Side-chain replacements in a nanobody directed at a DUF7674 family protein

A helical tryptophan, with a phenylalanine on the adjoining loop, marks the binding site on the target, a DUF7674 family protein from Enterobacterales. The binder is a 126-residue nanobody. Every structure and outcome here reflects a computed view of the interface, and none is a laboratory measurement.

Target sequence, possibly one domain of the protein: MLSDDFLMRQSLLFSLVGKALVNQLASLNHSEKSALFQHIETGMRSDNDELATAVATGLVESLVTASDENESVWKEIEAYLHVESKKHALAWKNFGQ

Starting nanobody: QVQLVESGGGPVEAGGSLRLSCAASGRTSSPLTMAWFRQAPGKEREFLSVLAMISGRASIADSVKGRFTMSRDPAKITVYLQMNGLKPEDTAVYYCAATRKANPGLLFYPEVYDDWGQGTQVTVSS

The two are predicted to dock like this:
Amino acid sequence: MLSDDFLMRQSLLFSLVGKALVNQLASLNHSEKSALFQHIETGMRSDNDELATAVATGLVESLVTASDENESVWKEIEAYLHVESKKHALAWKNFGQ
Amino acid sequence: QVQLVESGGGPVEAGGSLRLSCAASGRTSSPLTMAWFRQAPGKEREFLSVLAMISGRASIADSVKGRFTMSRDPAKITVYLQMNGLKPEDTAVYYCAATRKANPGLLFYPEVYDDWGQGTQVTVSS
């Protein structure tokens, strides 16, 4: 399935990172969260289209999905997201509404 | 490119249900997004639903919300469209589409999709 599909493999790996971040969000301090969400935004803005796509479809979308059942967790994530990552997450959060 | 094959169409009486399937086959590149469109005679293709393949998150067009549901089989590259409460107005050719693009604001435009199935006919009699 995935050994030679770099975009799909990177997207799946990033989805695991996003799930882990949500699961451990409460154990991170403000500085750690700020640094992580800045790195997410840097990935979203990458000139490498495959990296930017994998961050968007894997990492950012998993933040939305993993927080679906907990509005307070989602609101914290939303507060830390930067411009491009927030735009993408909100599009999926609200898509079809 | 990915080959997409729709199945599950056919005649059905009004009020009935159908489940359409779309299987993606054979290539090393998997789609990140799959969608359903339909086209009635003399009309343009109409967006029905879209699903993100990694997360399983789906969205449904307002015109069919409450009646149609999109889902996927996590074990294989296959998506489904469950259609309930069918009406004669639902008569159309139903198309499956796939892309590796991530921009949700563009996913209801047919032009963003790279791969299309041949379509399956759904005919709803009164």

Numbering is sequential along each chain and follows no antibody scheme. All replacements are in the binder and are made on the running best, initially the starting design.

Step 1. Val50Tyr enlarges a CDR2 residue that rests against target Phe95. The replacement is predicted to impair binding severely. The variant has no reliable pose, but a phenol ring may be too large for the space beside Phe95.

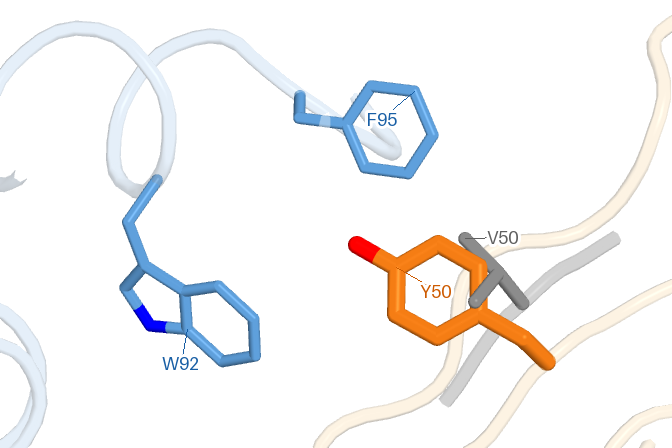
Val50Tyr beside target Trp92 and Phe95, with the old side chain gray, the new one orange and target residues blue. Only one of the repeated predictions is pictured each time, with dashes for its possible hydrogen bonds; a bond that most other predictions lack is treated as absent in the text.

Step 2. Thr28Trp, Ile54Tyr and Arg100Phe put an aromatic ring in each CDR. On the target, Thr28 grazes Met1 and Asp5, Ile54 lies against Met8, Ser11 and Leu12, and Arg100 contacts Leu7 and forms a salt bridge with Asp5. Predicted binding goes down sharply. No dependable complex emerges, and crowding or the lost charge pair could each contribute.

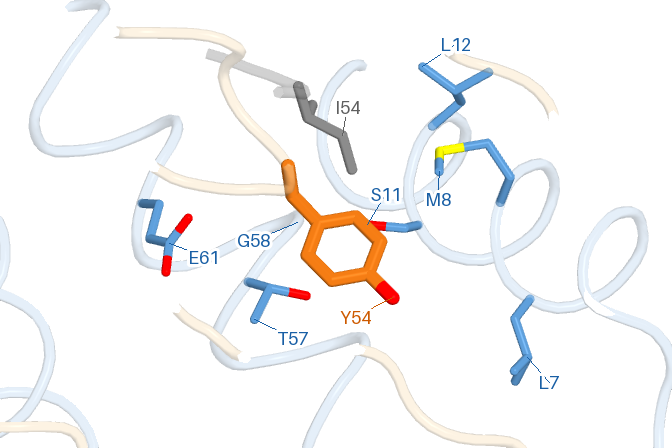
Ile54Tyr near target Met8, Ser11 and Leu12.

Step 3. Arg100Lys shortens the CDR3 side chain that meets target Asp5 and Leu7, while keeping its charge. Following this replacement, the binder is expected to bind more weakly. Its placement is uncertain, but positive charge alone seems insufficient: arginine also offers longer reach and paired hydrogen bonds to a carboxylate.

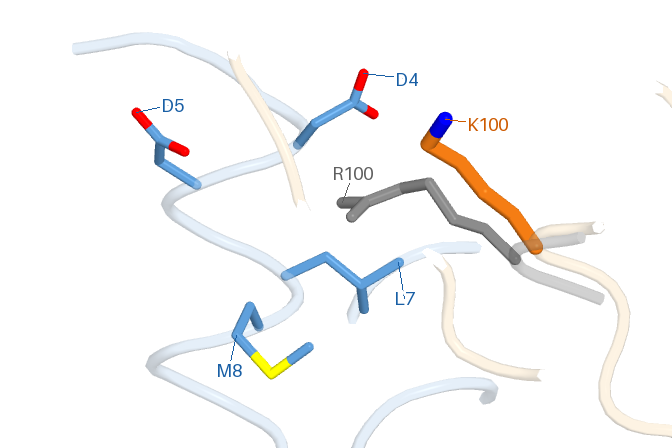
Arg100Lys near target Asp4, Asp5 and Leu7.

Step 4. Thr28Val and Ser30Asp in CDR1 accompany Ile54Thr in CDR2. Thr28 is peripheral, Ser30 makes a backbone hydrogen bond to target Asp5, and Ile54 covers target Met8 and Leu12. With all three introduced, the predicted verdict is a large impairment. No pose is trustworthy, though repulsion from Asp5 and reduced hydrophobic contact are both plausible.

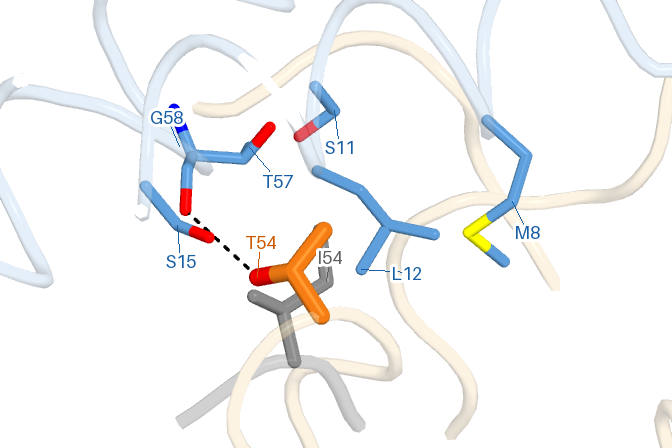
Ile54Thr near target Met8, Ser11 and Leu12.

Step 5. Ser30Lys, Ser59Glu and Pro104Trp span the site. Ser30 bonds to target Asp5, Ser59 in CDR2 touches target Phe95 and hydrogen-bonds to its backbone, and Pro104 in CDR3 sits against target His88 and Ala91. The variant's computed affinity is far below that of the running best. It cannot be placed with confidence, so the cause remains unassigned.

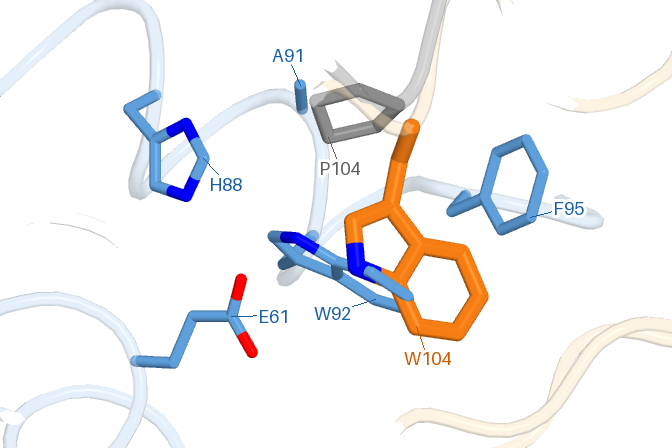
Pro104Trp, overlaid on the earlier pose, near target His88, Ala91 and Trp92.

Step 6. Pro31Phe replaces a CDR1 proline that only brushes target Met8. It greatly impairs modelled binding. No clear pose results, and so slight an original contact does not explain the loss; the proline may instead help shape the loop.

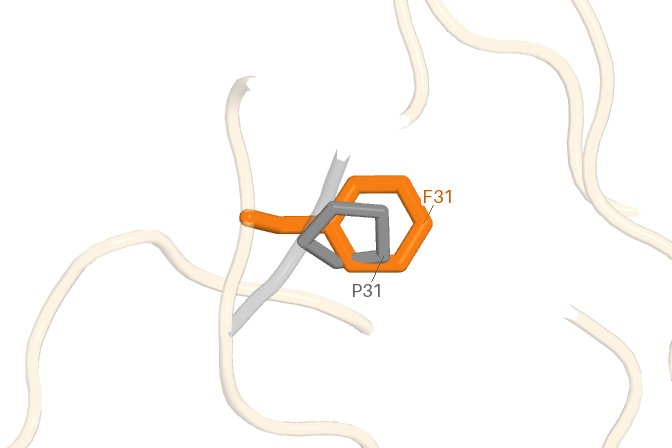
Pro31Phe, overlaid on the earlier pose, with no target residue close enough to draw.

Step 7. Ser30Pro, Ile54Leu and Ala102Leu alter the partner of target Asp5, the residue over target Met8 and Leu12, and a CDR3 alanine that skims target Thr53, Ala56, Thr57 and His88. Predicted binding falls steeply. The new contacts are unresolved; proline removes a backbone hydrogen-bond donor, and either leucine might fit poorly.

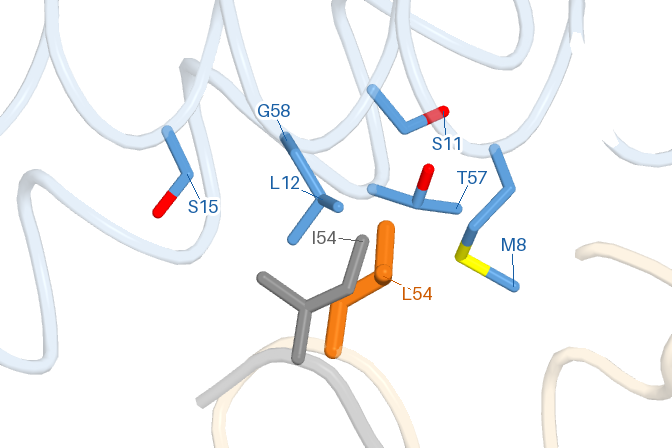
Ile54Leu near target Met8, Leu12 and Ser15.

Step 8. Ser29Arg lengthens a CDR1 residue in faint contact with target Asp5. Afterwards, the binder is predicted to bind about as strongly as before, and the replacement is not kept. Arg29 leans on Asp5 and forms a salt bridge with target Glu50. At the rim, such a pair may barely repay the cost of shedding water and ordering a flexible side chain.

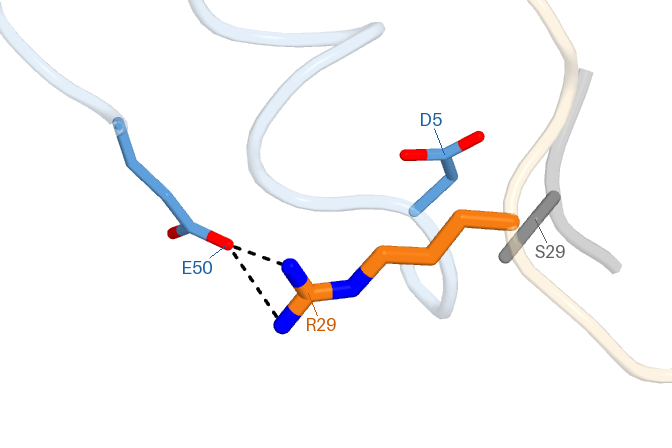
Ser29Arg with target Asp5 and Glu50.

Step 9. Pro31Asp puts a small acid in place of the proline bordering target Met8. The computed verdict is much weaker binding. The complex is ill defined, but a loss with this small residue suggests that bulk is not the whole problem here.

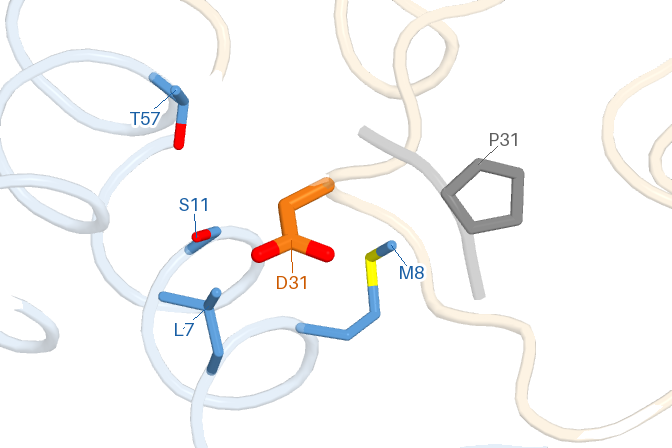
Pro31Asp, overlaid on the earlier pose, near target Leu7, Met8 and Thr57.

Step 10. Pro31Arg brings a long, basic side chain to the same position by target Met8. Predicted affinity is far lower than for the running best, with no reliable pose. Aromatic, acidic and basic residues all fare alike, which points to a need for proline's backbone constraint.

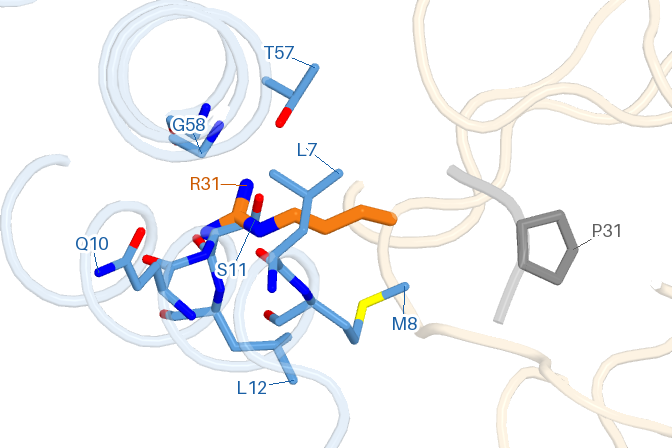
Pro31Arg, overlaid on the earlier pose, near target Met8, Ser11 and Thr57.

Step 11. Ile54Met exchanges the branched side chain on target Met8, Ser11 and Leu12 for a flexible, unbranched one. This is expected to impair binding heavily. Although the new geometry is unknown, the single replacement suggests that isoleucine's shape matters beyond its hydrophobicity.

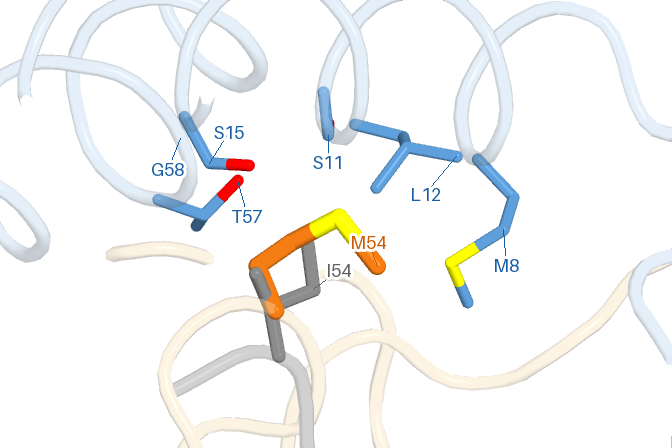
Ile54Met near target Met8, Ser11 and Leu12.

Step 12. Arg100Leu removes the charge facing target Asp5 but leaves a hydrocarbon chain at the position that meets target Leu7. Modelled binding goes down, and the binder finds no convincing placement. Since neither lysine nor leucine substitutes, the guanidinium group and its reach probably both count.

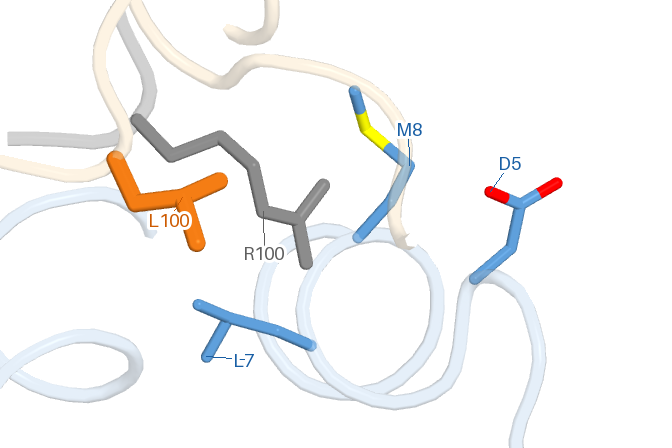
Arg100Leu near target Asp5, Leu7 and Met8.

Step 13. Ser55Arg in CDR2 joins Ala102Ser and Gly105Leu in CDR3. Ser55 scarcely reaches target Thr65, Ala102 skims the surface around target Thr53, and Gly105 has no consistent partner. Following these replacements, the binder is predicted to bind far more strongly, and all three are carried forward. Arg55 forms a salt bridge with target Glu61, hydrogen-bonds to Ser15 and the backbone of Thr57 and Gly58, and lies along Ser62 and Trp92. Leu105 meets target Ala91, while Ser102 remains marginal. Binder Arg57 and Pro104 gain contact with target Phe95, although Leu32 loses target Thr57 and Ile54 loses target Ser11 and Leu12. The arginine's polar network is a plausible source of the gain, but the three effects are not separated.

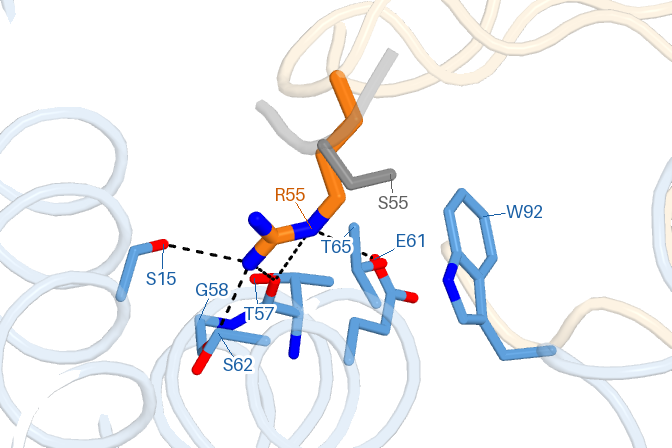
Ser55Arg among target Ser15, Thr57, Gly58, Glu61 and Trp92.

Step 14. Val50Trp, Arg57Leu and Ala58Val all fall in CDR2. Val50 contacts target Phe95, and Ala58 grazes target Phe95 and Gly96. Arg57 pairs with target Asp68, bonds to the Trp92 backbone and lies against Trp92 and Phe95. With this set introduced, the prediction is a severe impairment. No credible pose remains; crowding at position 50 would echo step 1, and leucine cannot supply Arg57's polar bonds.

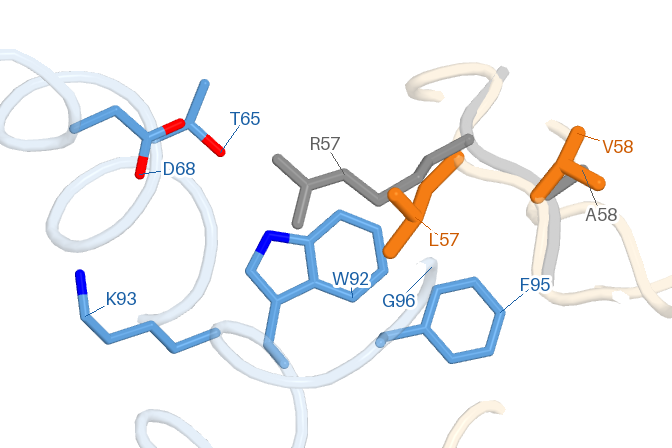
Arg57Leu and Ala58Val, overlaid on the earlier pose, near target Asp68, Trp92 and Phe95.

Step 15. Leu32Phe enlarges a CDR1 side chain nestled against target Leu7 and Met8. The variant's expected affinity is far below that of the running best. Its contacts cannot be read reliably, but a rigid ring may not fit where leucine does.

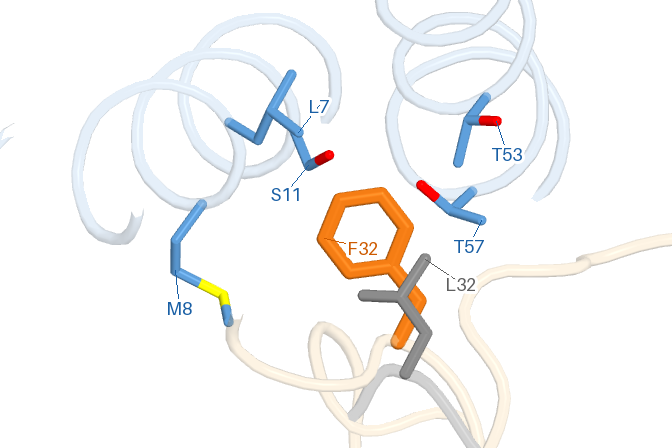
Leu32Phe near target Leu7, Met8 and Thr57.

Step 16. Ser59Ala removes the hydroxyl from a residue touching target Phe95. The replacement strongly impairs predicted binding and leaves the pose in doubt. Packing alone does not explain this. The hydroxyl may have a polar role, although the starting design's hydrogen bond to Phe95 is not seen in the running best.

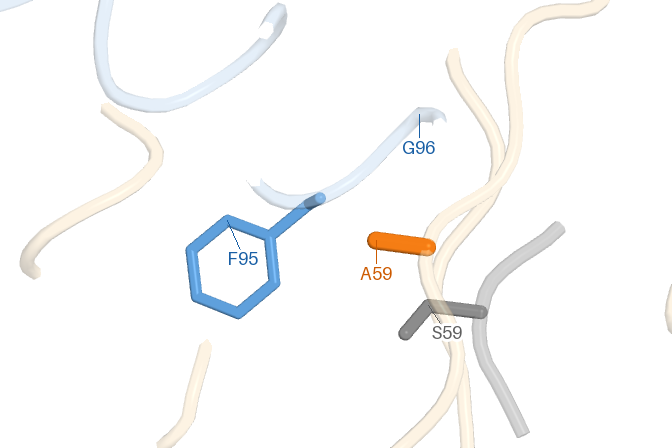
Ser59Ala beside target Phe95 and Gly96.

Step 17. Arg55Lys, Arg100Ser and Ser102Asp alter the network around target Glu61, the salt bridge to target Asp5 and a light contact with target Thr53, Thr57 and His88. Computed binding drops sharply, with no well-defined complex. Losing two guanidinium groups while adding an acid probably suits this acidic site poorly.

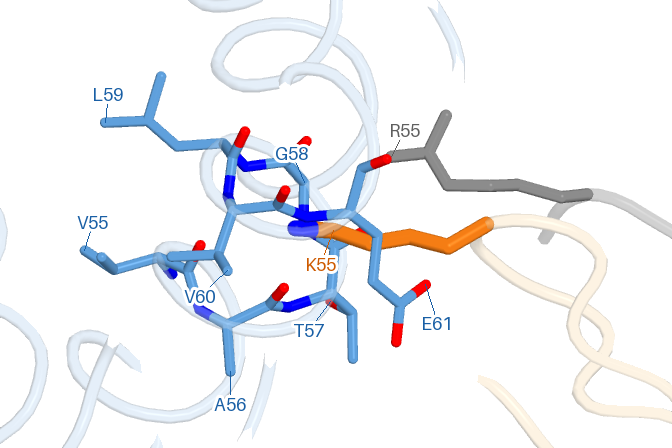
Arg55Lys, overlaid on the earlier pose, near target Thr57, Gly58 and Glu61.

Step 18. Ala52Arg, Arg55Ile and Ser102Phe replace a CDR2 alanine against target Trp92, the arginine paired with target Glu61 and the serine near target Thr53. Following these changes, the binder is predicted to bind more weakly. Arg52 takes over the Glu61 salt bridge and touches target Thr57 and Trp92, Ile55 rests on target Glu61 and Ser62, and Phe102 covers target Thr53, Ala56, Thr57 and His88. Elsewhere, packing is both gained and lost. The hydrogen bonds to target Ser15, Thr57 and Gly58 disappear, suggesting that a relocated charge pair and added packing do not make up for them.

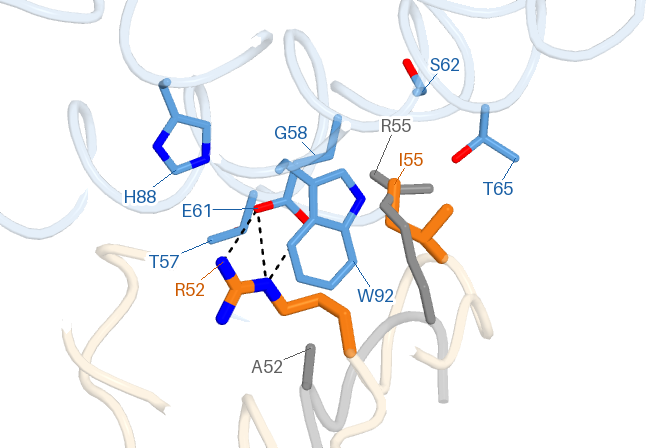
Arg55Ile and Ala52Arg near target Glu61, Ser62 and Trp92.

Step 19. Pro104Ile replaces the CDR3 proline lying against target His88, Ala91, Trp92 and Phe95. The predicted verdict is improved binding, and the variant becomes the running best. Ile104 touches the same residues, so its partners alone do not explain the gain. The branched side chain may fill this largely aromatic patch more snugly, or the loop may relax.

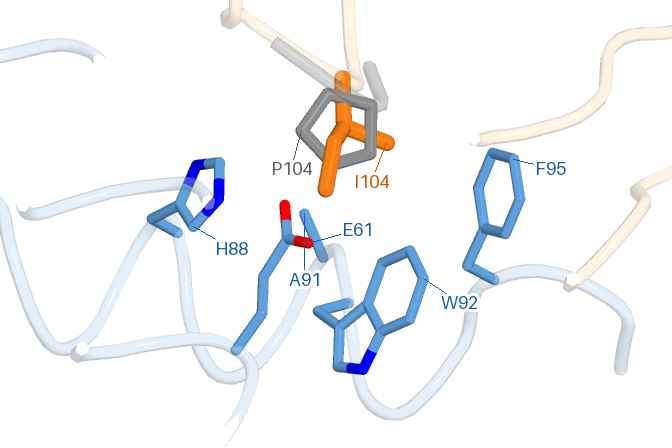
Pro104Ile against target His88, Ala91, Trp92 and Phe95.

The best design overall carries Ser55Arg, Ala102Ser, Pro104Ile and Gly105Leu. Its interface is modelled with confidence, and its predicted binding is far better than that of the starting design.

Final nanobody: QVQLVESGGGPVEAGGSLRLSCAASGRTSSPLTMAWFRQAPGKEREFLSVLAMIRGRASIADSVKGRFTMSRDPAKITVYLQMNGLKPEDTAVYYCAATRKSNILLLFYPEVYDDWGQGTQVTVSS

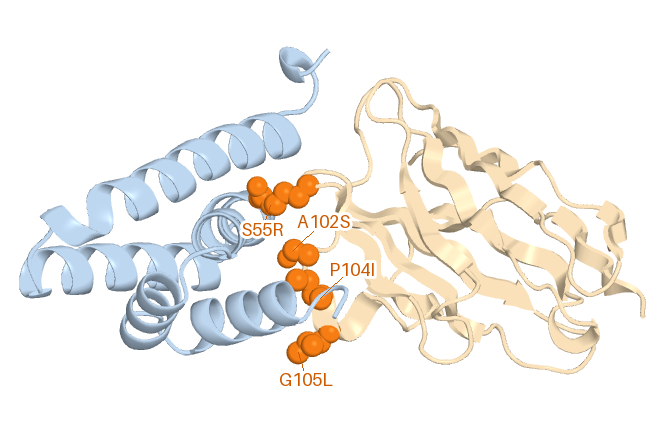
The final complex, with the target pale blue, the binder pale orange and side chains that differ from the start as orange spheres.

The predictions favor a binder that surrounds target Trp92 and Phe95 with compact side chains (Val50, Ala52 and Ser59) and a branched hydrophobic one (Ile104), with Leu105 on neighboring target Ala91. They also favor arginines facing the target's acids: Arg55 at Glu61, where it can hydrogen-bond to the nearby backbone, Arg57 at Asp68 and Arg100 at Asp5. Of these, only Arg100 is tested alone. Near the target's N-terminal helix, they favor keeping binder Pro31, Leu32 and Ile54, along with the backbone bond from Ser30 to target Asp5.

They disfavor the aromatic replacements tried at binder positions 32 and 50, loss of the proline at 31, and even the seemingly conservative Ile54Met, Ser59Ala and Arg100Lys. An extra salt bridge at the rim brings no predicted benefit.